The starting design was a 90-residue minibinder against the human transcriptional regulator Kaiso. No binding was measured, and all structures and outcomes here came from computational prediction.

Target sequence: GSMESRKLISATDIQYSGSLLNSLNEQRGHGLFCDVTVIVEDRKFRAHKNILSASSTYFHQLFSVAGQVVELSFIRAEIFAEILNYIYSSKIVRVRSDLLDELIKSGQLLGVKFIAELGVPLSQ

Starting design: SGGGFNLDDPEMRRKLAKVFKKYEKALKEALRKGKPEEMEAVLDKIMEDTDDRDVQMVLIKMQLLLVKGPKDAKKLKEIIEKILKEVAKQ

Co-folded model of the target and the binder:
């Protein structure tokens, strides 16, 4: 080998995390490998515990003890659906402006960092 | 820490000014007209032109001020004027 330091090669797949999340969202749409059912206002949401727990401090704590079915009584189903779409896409897309305050409050309760941060006002 | 943005931070003002400079004329026109839909259109265009997460978060918060009502729209005007003042320095 050379007496000089060997060159180290670094490469980053900028698309990797988005591609992976898209695949996980497709799995969610087909119910594949979902290990939890979240019930909100009589709606049932199939999901992956590891995805929910990684993106929400509420679910992280909840799933340390909870079974395969959980019920949420502090959030409306319409709002939970939007939070779940964000969790599986990293995007908030076409959300009605009159729902933003409720979305932010619910994101704070669920400990979803990005959505909770939307509720922090700009300071001067 | 992660959710609070201080517009008196020189680094934050510089970042915002860089992104907003391209839209200086459009922002001034939207401020002059006072129509929320015109300001929303300008902010949407700025959002499309940046991949800086800090700038994107500030832009989202500015858009929230627009949709909350006229009282918060006045706060937005003050914020935009502060950013435009920084743009003029550059």
């Amino acid at each position: 080998g050379s007496m000089e330091s060997r060159k180290l090669i670094s490469a980053t797949d900028i698309q990797y995390s988005g591609s992976l999340l898209n695949s996980l969202n497709e799995q969610r749409g087909h119910g594949l490998f979902c290990d939890v059912t979240v019930i909100v206002e009589d709606r049932k949401f199939r999901a992956h515990k590891n995805i929910l727990s990684a993106s929400s401090t509420y679910f992280h704590q909840l799933f340390s003890v909870a079974g395969q079915v959980v019920e949420l009584s502090f959030i409306r189903a319409e709002i939970f659906a939007e939070i779940l779409n964000y969790i599986y896409s990293s995007k908030i897309v076409r959300v009605r402006s009159d729902l933003l305050d409720e979305l932010i409050k619910s994101g704070q309760l669920l400990g979803v960092k990005f959505i909770a941060e939307l509720g922090v006002p700009l300071s001067q | 820490s992660g959710g609070g943005f201080n517009l008196d931070d020189p680094e934050m003002r510089r970042k915002l000014a860089k992104v907003f400079k391209k839209y200086e004329k459009a922002l001034k026109e939207a401020l002059r007209k006072g129509k929320p839909e015109e300001m929303e259109a300008v902010l949407d265009k700025i959002m499309e032109d940046t991949d800086d997460r800090d700038v994107q978060m500030v832009l989202i918060k500015m858009q929230l001020l627009l949709v909350k009502g006229p009282k918060d729209a006045k706060k937005l005007k003050e914020i935009i004027e502060k950013i435009l003042k920084e743009v003029a320095k550059q």

Every change was in the binder, and all residues mentioned with numbers above 90 belong to Kaiso. The binder's fourth helix lay across the target, with Met57 on Phe114 and Leu118, Ile60 on Leu118, Leu64 on Leu100 and Ile104, and Val67 on Ser97. Lys68 formed a salt bridge with Asp101, while Lys61 hydrogen-bonded to the backbone of Glu117 and Val120.

In Kaiso's C-terminal tail, Leu122 met Val58, Lys61 and, from the fifth helix, Ile79. The binder's N-terminal loop ran alongside, with Phe5 and Leu7 making backbone hydrogen bonds to Ser123 and Asp8 touching Gln124.

## Mutant 1: positions 4 and 68

Together, p.Gly4Trp and p.Lys68Asn were expected to hurt. Gly4 had only grazed Val120, whereas Lys68 had paired with Asp101. The mutant could not be placed reliably. Short, neutral asparagine cannot supply that salt bridge, but a bulky tryptophan in the loop may also have been responsible.

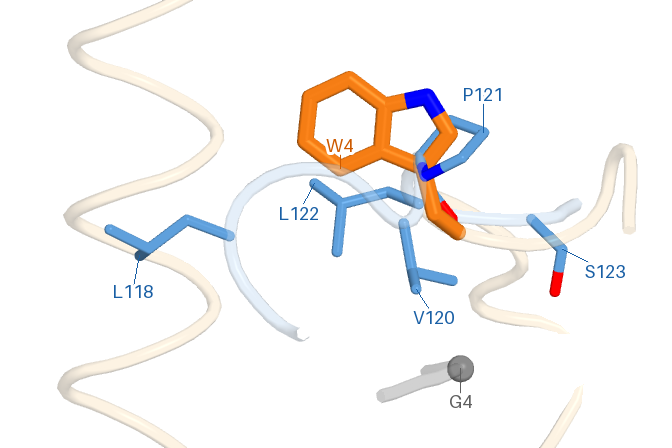
The p.Gly4Trp change near Val120 and Pro121, overlaid on the earlier pose, with the old side chain gray, the new one orange and target residues blue. These views use one predicted model apiece and draw its polar contacts as dashes; the text goes by what most predictions agree on, which may be fewer bonds.

## Mutant 2: positions 8, 57 and 82

The combination of p.Asp8Ser, p.Met57His and p.Lys82Leu was also expected to hurt, and its placement was uncertain. Asp8 had rested on Gln124, which Lys82 only brushed. Flexible, nonpolar Met57 had covered Phe114 and Leu118, so a polar ring there was a plausible, though unisolated, cause.

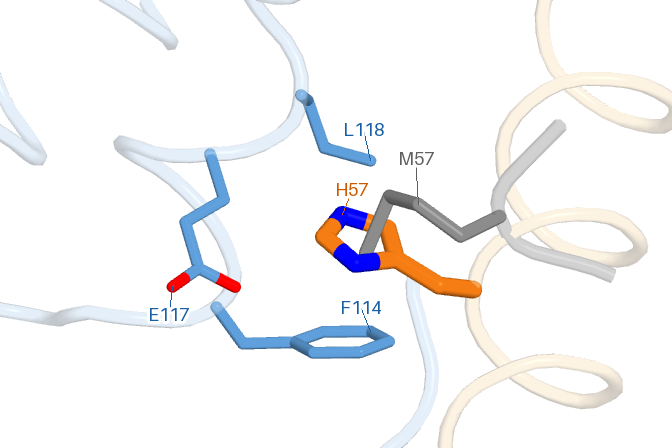
The p.Met57His change beside Phe114, Glu117 and Leu118.

## Mutant 3: positions 5 and 64

Pairing p.Phe5Leu with p.Leu64Ile was expected to help, and this became the working design. Leu5 kept the backbone-to-backbone bond with Ser123. Ile64 stayed on Leu100 but exchanged Ile104 for Leu118. Elsewhere, Leu7 gained contact with Leu122, and Ile60 with Phe114. Better hydrophobic packing may explain the gain, though neither change could be credited alone.

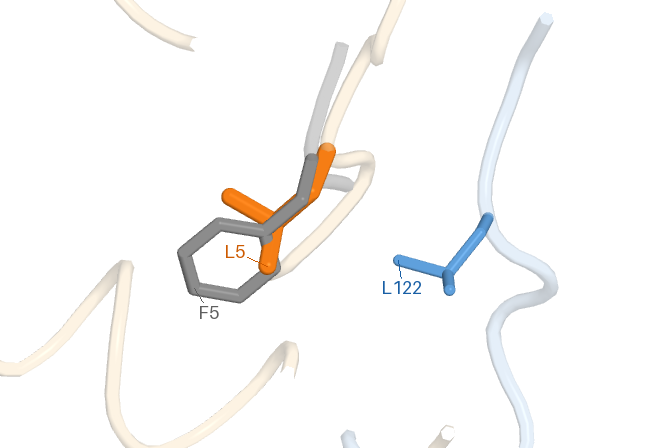
The p.Phe5Leu change near Leu122.

## Mutant 4: position 60

On its own, p.Ile60Trp was expected to hurt. Ile60 had fitted against Phe114 and Leu118, and the tryptophan version found no dependable binding position. Its much larger ring may have been hard to accommodate in this particular design.

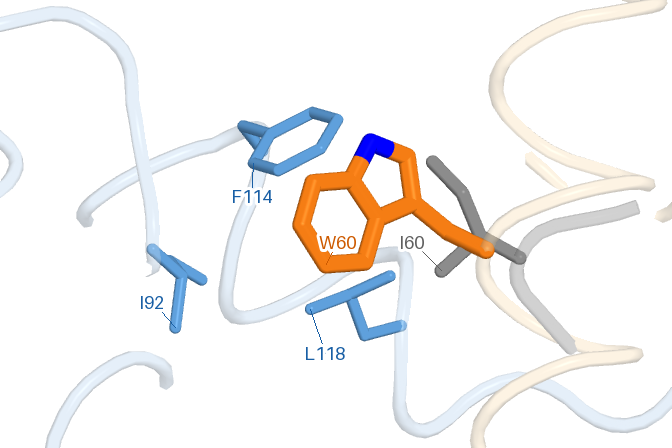
The p.Ile60Trp change with Ile92, Phe114 and Leu118.

## Mutant 5: positions 7 and 60

With p.Leu7Lys and p.Ile60Leu, little difference was expected, so the working design stood. Leu60 covered Phe114 and Leu118 just as its isomer had. Lys7 lost leucine's contacts with Leu122 and Ser123, and Leu5 and Asp8 also let go of the tail. Ile79 gained packing on Leu122, perhaps compensating.

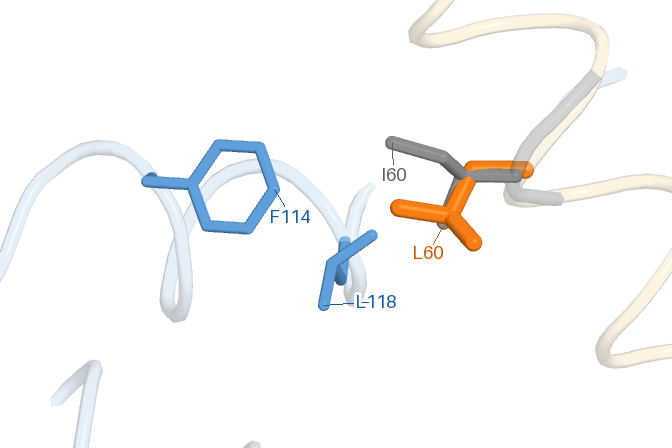
The p.Ile60Leu change against Phe114 and Leu118.

## Mutant 6: positions 6, 60 and 67

Combining p.Asn6Gln, p.Ile60Val and p.Val67Leu was expected to hurt and left the docking unresolved. Asn6 had hardly reached Ser123 and Gln124. Valine at 60 may have covered Phe114 and Leu118 less fully, or leucine at 67 may have crowded Ser97.

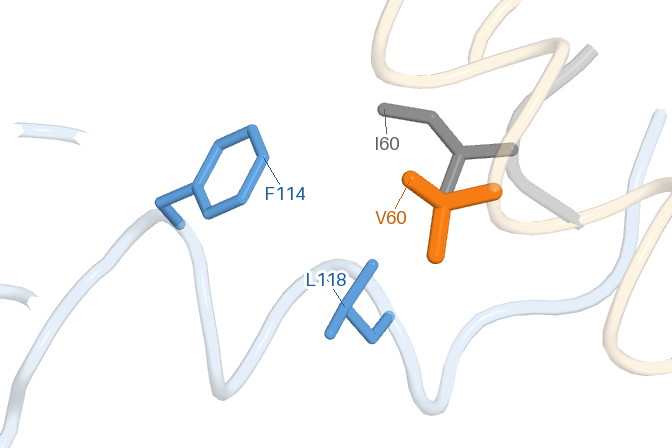
The p.Ile60Val change beside Phe114 and Leu118.

## Mutant 7: positions 53 and 61

The changes p.Arg53Val and p.Lys61Tyr were expected to hurt badly. Arg53 had formed a salt bridge with Glu117. Lys61 had bonded to the backbone of Glu117 and Val120 while lying against Leu118 and Leu122. No credible complex emerged, possibly because both positive charges near Glu117 were gone.

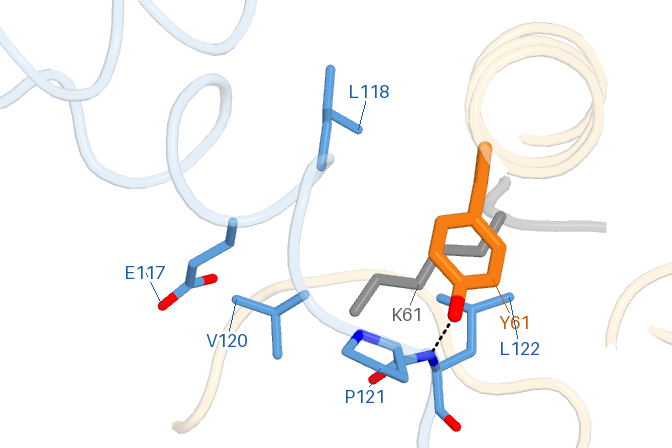
The p.Lys61Tyr change among Glu117, Leu118, Val120 and Leu122.

## Mutant 8: positions 5 and 67

Restoring phenylalanine with p.Leu5Phe, alongside p.Val67Ala, was expected to hurt. Leu5 had bonded to Ser123 through its backbone, and Val67 had leaned on Ser97. Alanine may have been too small to keep that contact, but no trustworthy pose was available to check.

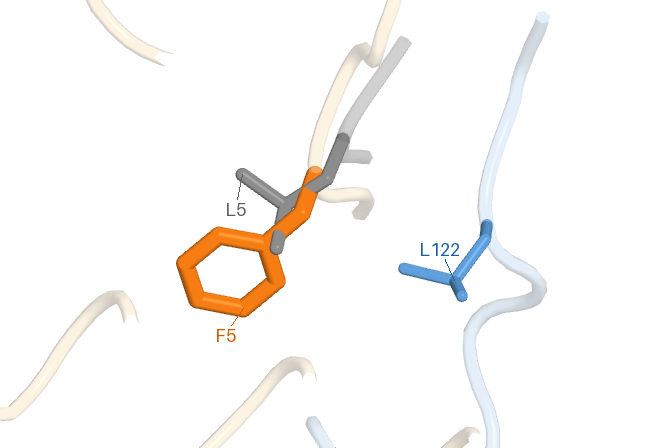
The p.Leu5Phe change near Leu122.

## Mutant 9: positions 4, 5 and 79

The set p.Gly4Ala, p.Leu5Phe and p.Ile79Val was expected neither to help nor to hurt, and was not kept. Ala4 made no lasting contact, Phe5 left Ser123 for Glu117, and Val79 packed on Leu122, which Ile79 had only skimmed. Leu7's backbone bond moved from Ser123 to Leu122, while Asp8 and Val67 lost their contacts. Gains and losses apparently balanced.

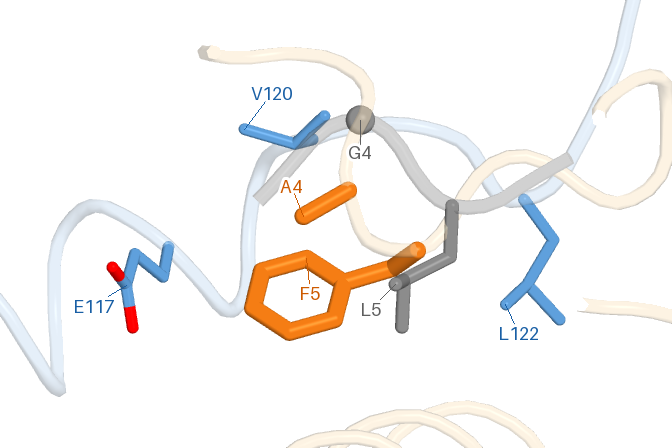
The p.Leu5Phe and p.Gly4Ala changes near Glu117, Val120 and Leu122.

## Mutant 10: position 6

The single change p.Asn6Glu was expected to help and was carried forward. Asn6 had been marginal, but Glu6 packed on Leu122. Leu5 now lay against Pro121, Ser123 and Gln124. The backbone bonds from Leu5 and Leu7 to Ser123 disappeared, as did Asp8's contact with Gln124. The loop seemed to have found a better alignment along the tail.

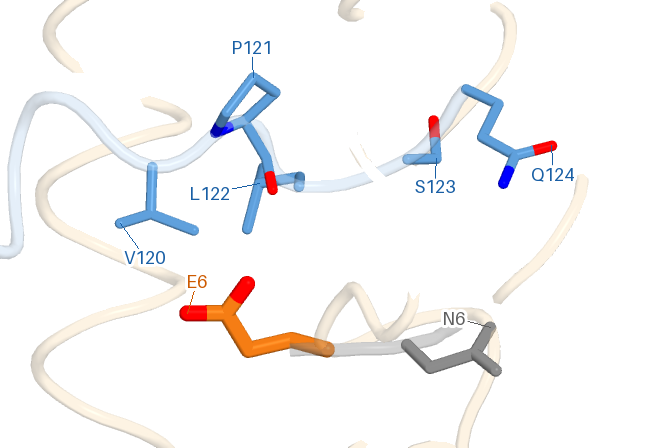
The p.Asn6Glu change along the tail from Val120 to Gln124.

## Mutant 11: positions 7, 53 and 60

Taken together, p.Leu7Val, p.Arg53Tyr and p.Ile60Trp were expected to help greatly, giving a new working design. Val7 retained the packing and backbone bond that Leu7 by then had with Leu122, but dropped Ser123. Tyr53 brushed Phe114, whereas Arg53 no longer had a steady partner. Trp60 kept Phe114 and gave up Leu118. Asp8 gained Ser123 and a bond to Gln124's backbone, and Lys61 gained packing on Glu117.

Because tryptophan alone had been unfavorable in mutant 4, its value apparently depended on the surrounding sequence.

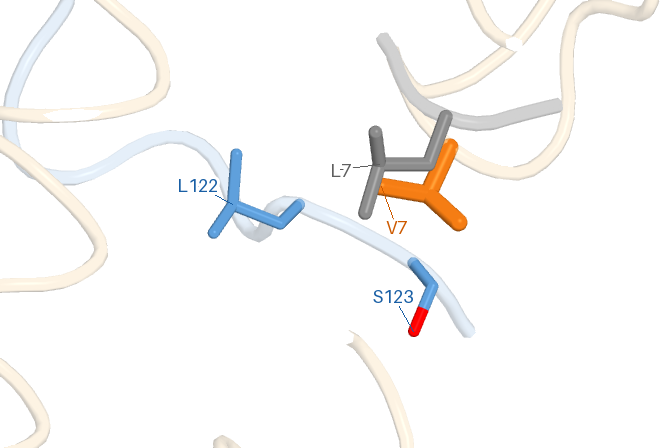
The p.Leu7Val change beside Leu122 and Ser123.

## Mutant 12: position 82

No appreciable effect was expected from p.Lys82Met, and it was left behind. Lys82 had only grazed Ser123, and methionine made no consistent contact, suggesting that this position contributed little.

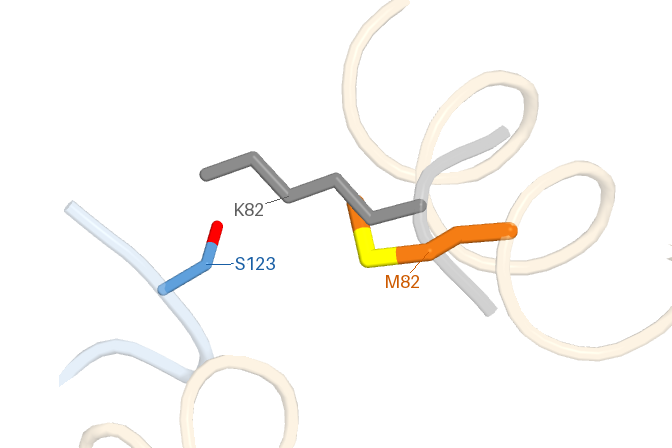
The p.Lys82Met change near Ser123.

## Mutant 13: positions 5 and 79

Introducing p.Leu5Glu and p.Ile79Gln was expected to hurt severely, and the binder's position became uncertain. Leu5 had covered Pro121, Ser123 and Gln124, while Ile79 had packed on Leu122. Both changes put polar groups where nonpolar ones had met the tail, a likely cost.

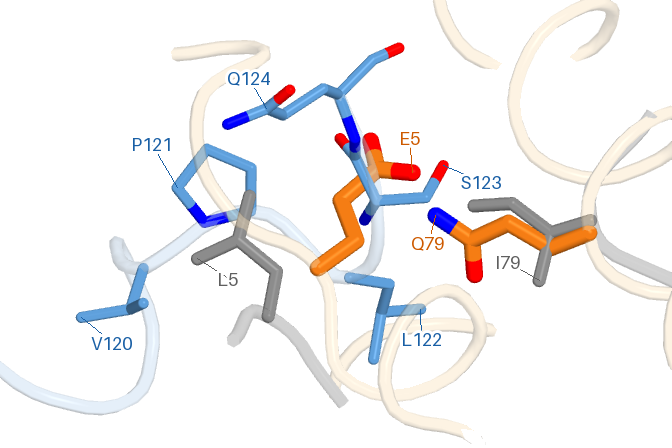
The p.Leu5Glu and p.Ile79Gln changes overlaid on the earlier pose, beside Pro121 through Gln124.

## Mutant 14: positions 6 and 57

A large setback was expected from p.Glu6Asn with p.Met57Arg. Glu6 had packed on Leu122 and bonded to its backbone, despite sitting near the similarly charged Glu117. Met57 had touched Phe114, Glu117 and Leu118. No convincing pose remained. The reversion probably undid an earlier gain, and arginine may have suited the largely greasy patch poorly.

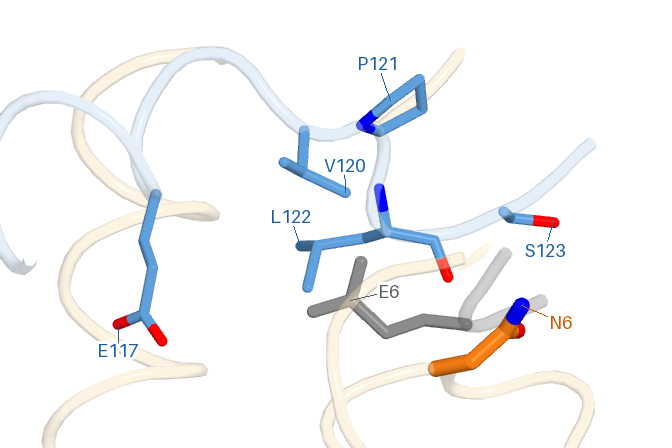
The p.Glu6Asn change near Glu117 and Leu122.

## Mutant 15: positions 5, 65 and 68

The trio p.Leu5Glu, p.Leu65Glu and p.Lys68Asp was expected to hurt considerably. Glu5 lost leucine's hold on the tail, and Asp68 lost the salt bridge, now carrying the same charge as Asp101. Position 65 remained at the fringe of Leu122. Glu6 also released Leu122, and Lys61 stopped packing on Glu117. New contacts from Tyr53 to Phe114 and Glu117, and from Ile79 to Ser123, evidently did not compensate.

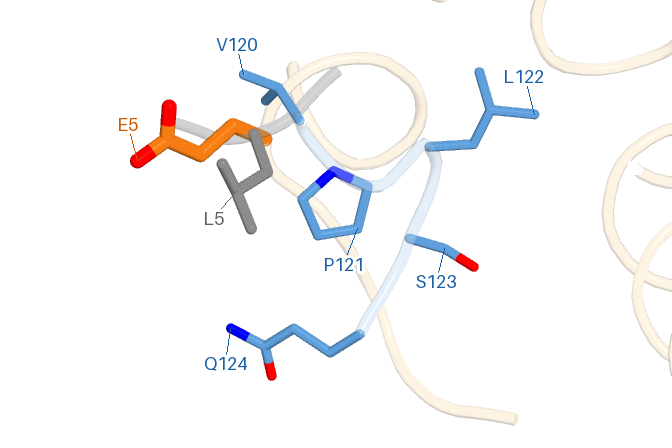
The p.Leu5Glu change beside Pro121, Ser123 and Gln124.

## Mutant 16: position 61

By itself, p.Lys61Val was expected to hurt badly, leaving no reliable placement. Lysine's long stem had packed on Glu117, Leu118 and Leu122, while its amine formed a salt bridge with Glu117 and bonded to the backbone of Glu117 and Val120. Valine has neither that reach nor that charge. Tyrosine in mutant 7 had also lacked the amine, consistent with its importance.

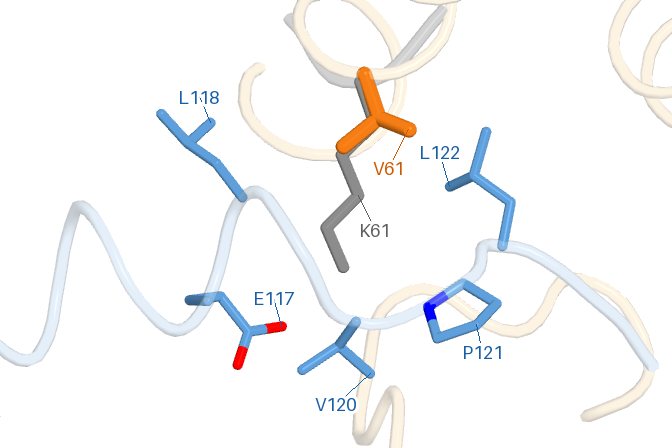
The p.Lys61Val change overlaid on the earlier pose, among Glu117, Leu118, Val120 and Leu122.

## Mutant 17: positions 5 and 7

Swapping in p.Leu5Met and p.Val7Phe was expected to hurt substantially. Both new residues merely brushed Ser123, losing Leu5's packing and Val7's grip on Leu122. Glu6's backbone bond and Asp8's packing on Ser123 went too, although Glu6 escaped Glu117's charge and Tyr53 settled on Phe114. Shape, as well as hydrophobicity, seemed to matter in this loop.

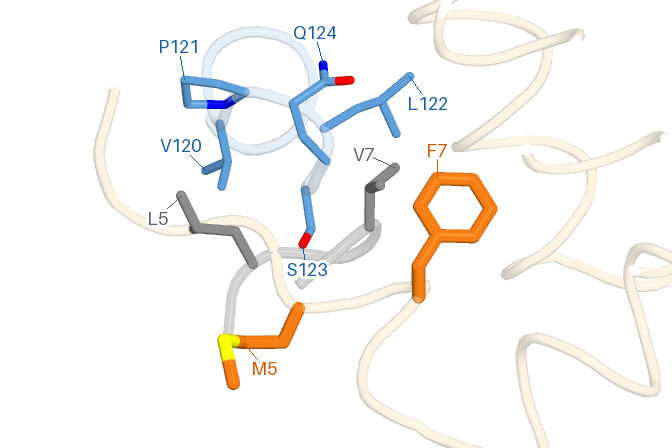
The p.Leu5Met and p.Val7Phe changes along Val120 to Gln124.

## Mutant 18: positions 8, 79 and 82

Jointly, p.Asp8Pro, p.Ile79Leu and p.Lys82Leu were expected to hurt a great deal, and no clear binding mode appeared. Asp8 had engaged Ser123 and Gln124, Ile79 had met Leu122, and Lys82 had been peripheral. Proline may have distorted the loop, though leucine could also have altered the fit around Leu122.

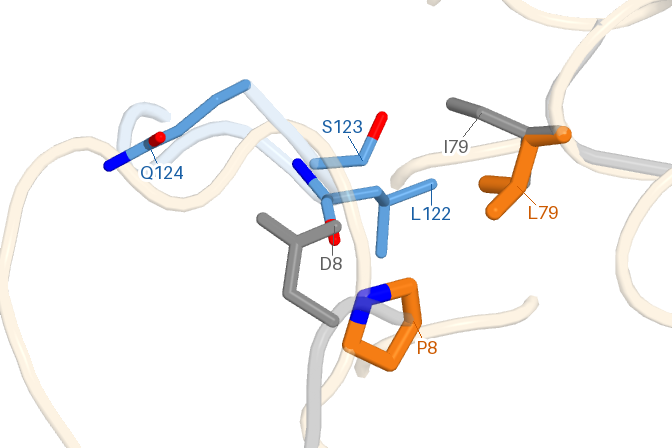
The p.Asp8Pro and p.Ile79Leu changes overlaid on the earlier pose, near Leu122, Ser123 and Gln124.

## Mutant 19: positions 62 and 64

The pair p.Met62Leu and p.Ile64Val was expected to hurt markedly and could not be docked with confidence. Met62 had scarcely touched Leu122, whereas Ile64 had spanned Leu100 and Leu118. Valine may have been too short, or the change at 62 may have disturbed the binder's own packing.

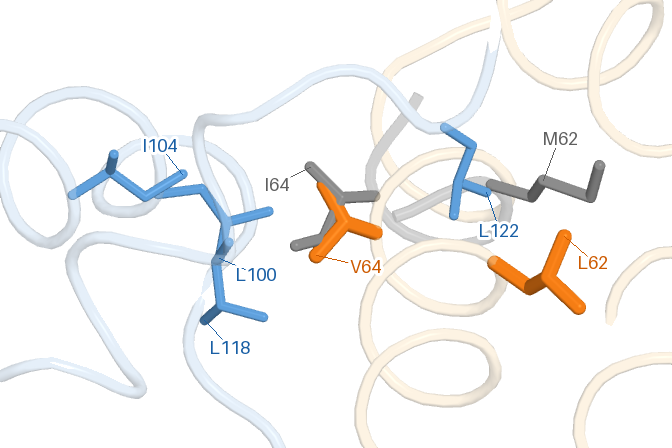
The p.Ile64Val and p.Met62Leu changes with Leu100, Ile104, Leu118 and Leu122.

## What the predictions favored

Mutant 11 was the best design overall, with a confidently modelled interface and a large predicted improvement over the start. It carried p.Phe5Leu, p.Asn6Glu, p.Leu7Val, p.Arg53Tyr, p.Ile60Trp and p.Leu64Ile.

Final design: SGGGLEVDDPEMRRKLAKVFKKYEKALKEALRKGKPEEMEAVLDKIMEDTDDYDVQMVLWKMQILLVKGPKDAKKLKEIIEKILKEVAKQ

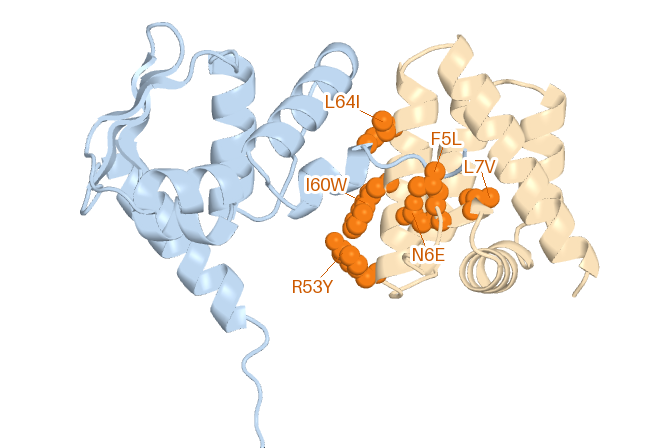
The final complex, with Kaiso pale blue, the binder pale orange and side chains that differ from the start as orange spheres.

The predictions favored nonpolar helix residues over Kaiso's Leu100, Phe114 and Leu118: Met57, Ile64 and a large hydrophobe at 60, with tryptophan succeeding only alongside other changes. Val67 rested on Ser97. Lysines supplied the polar anchors, Lys61 at Glu117 and the nearby backbone, and Lys68 at Asp101.

Along the tail, the models preferred Leu122 enclosed by Val58, Lys61, Ile79, Glu6 and Val7, with Leu5 on Pro121 and Asp8 at Ser123 and Gln124. The clearest thing to avoid was losing Lys61. Grouped changes also argued, less decisively, against replacing Lys68, polar residues at 5, 57 or 79, valine at 60 or 64, phenylalanine at 7 and proline at 8.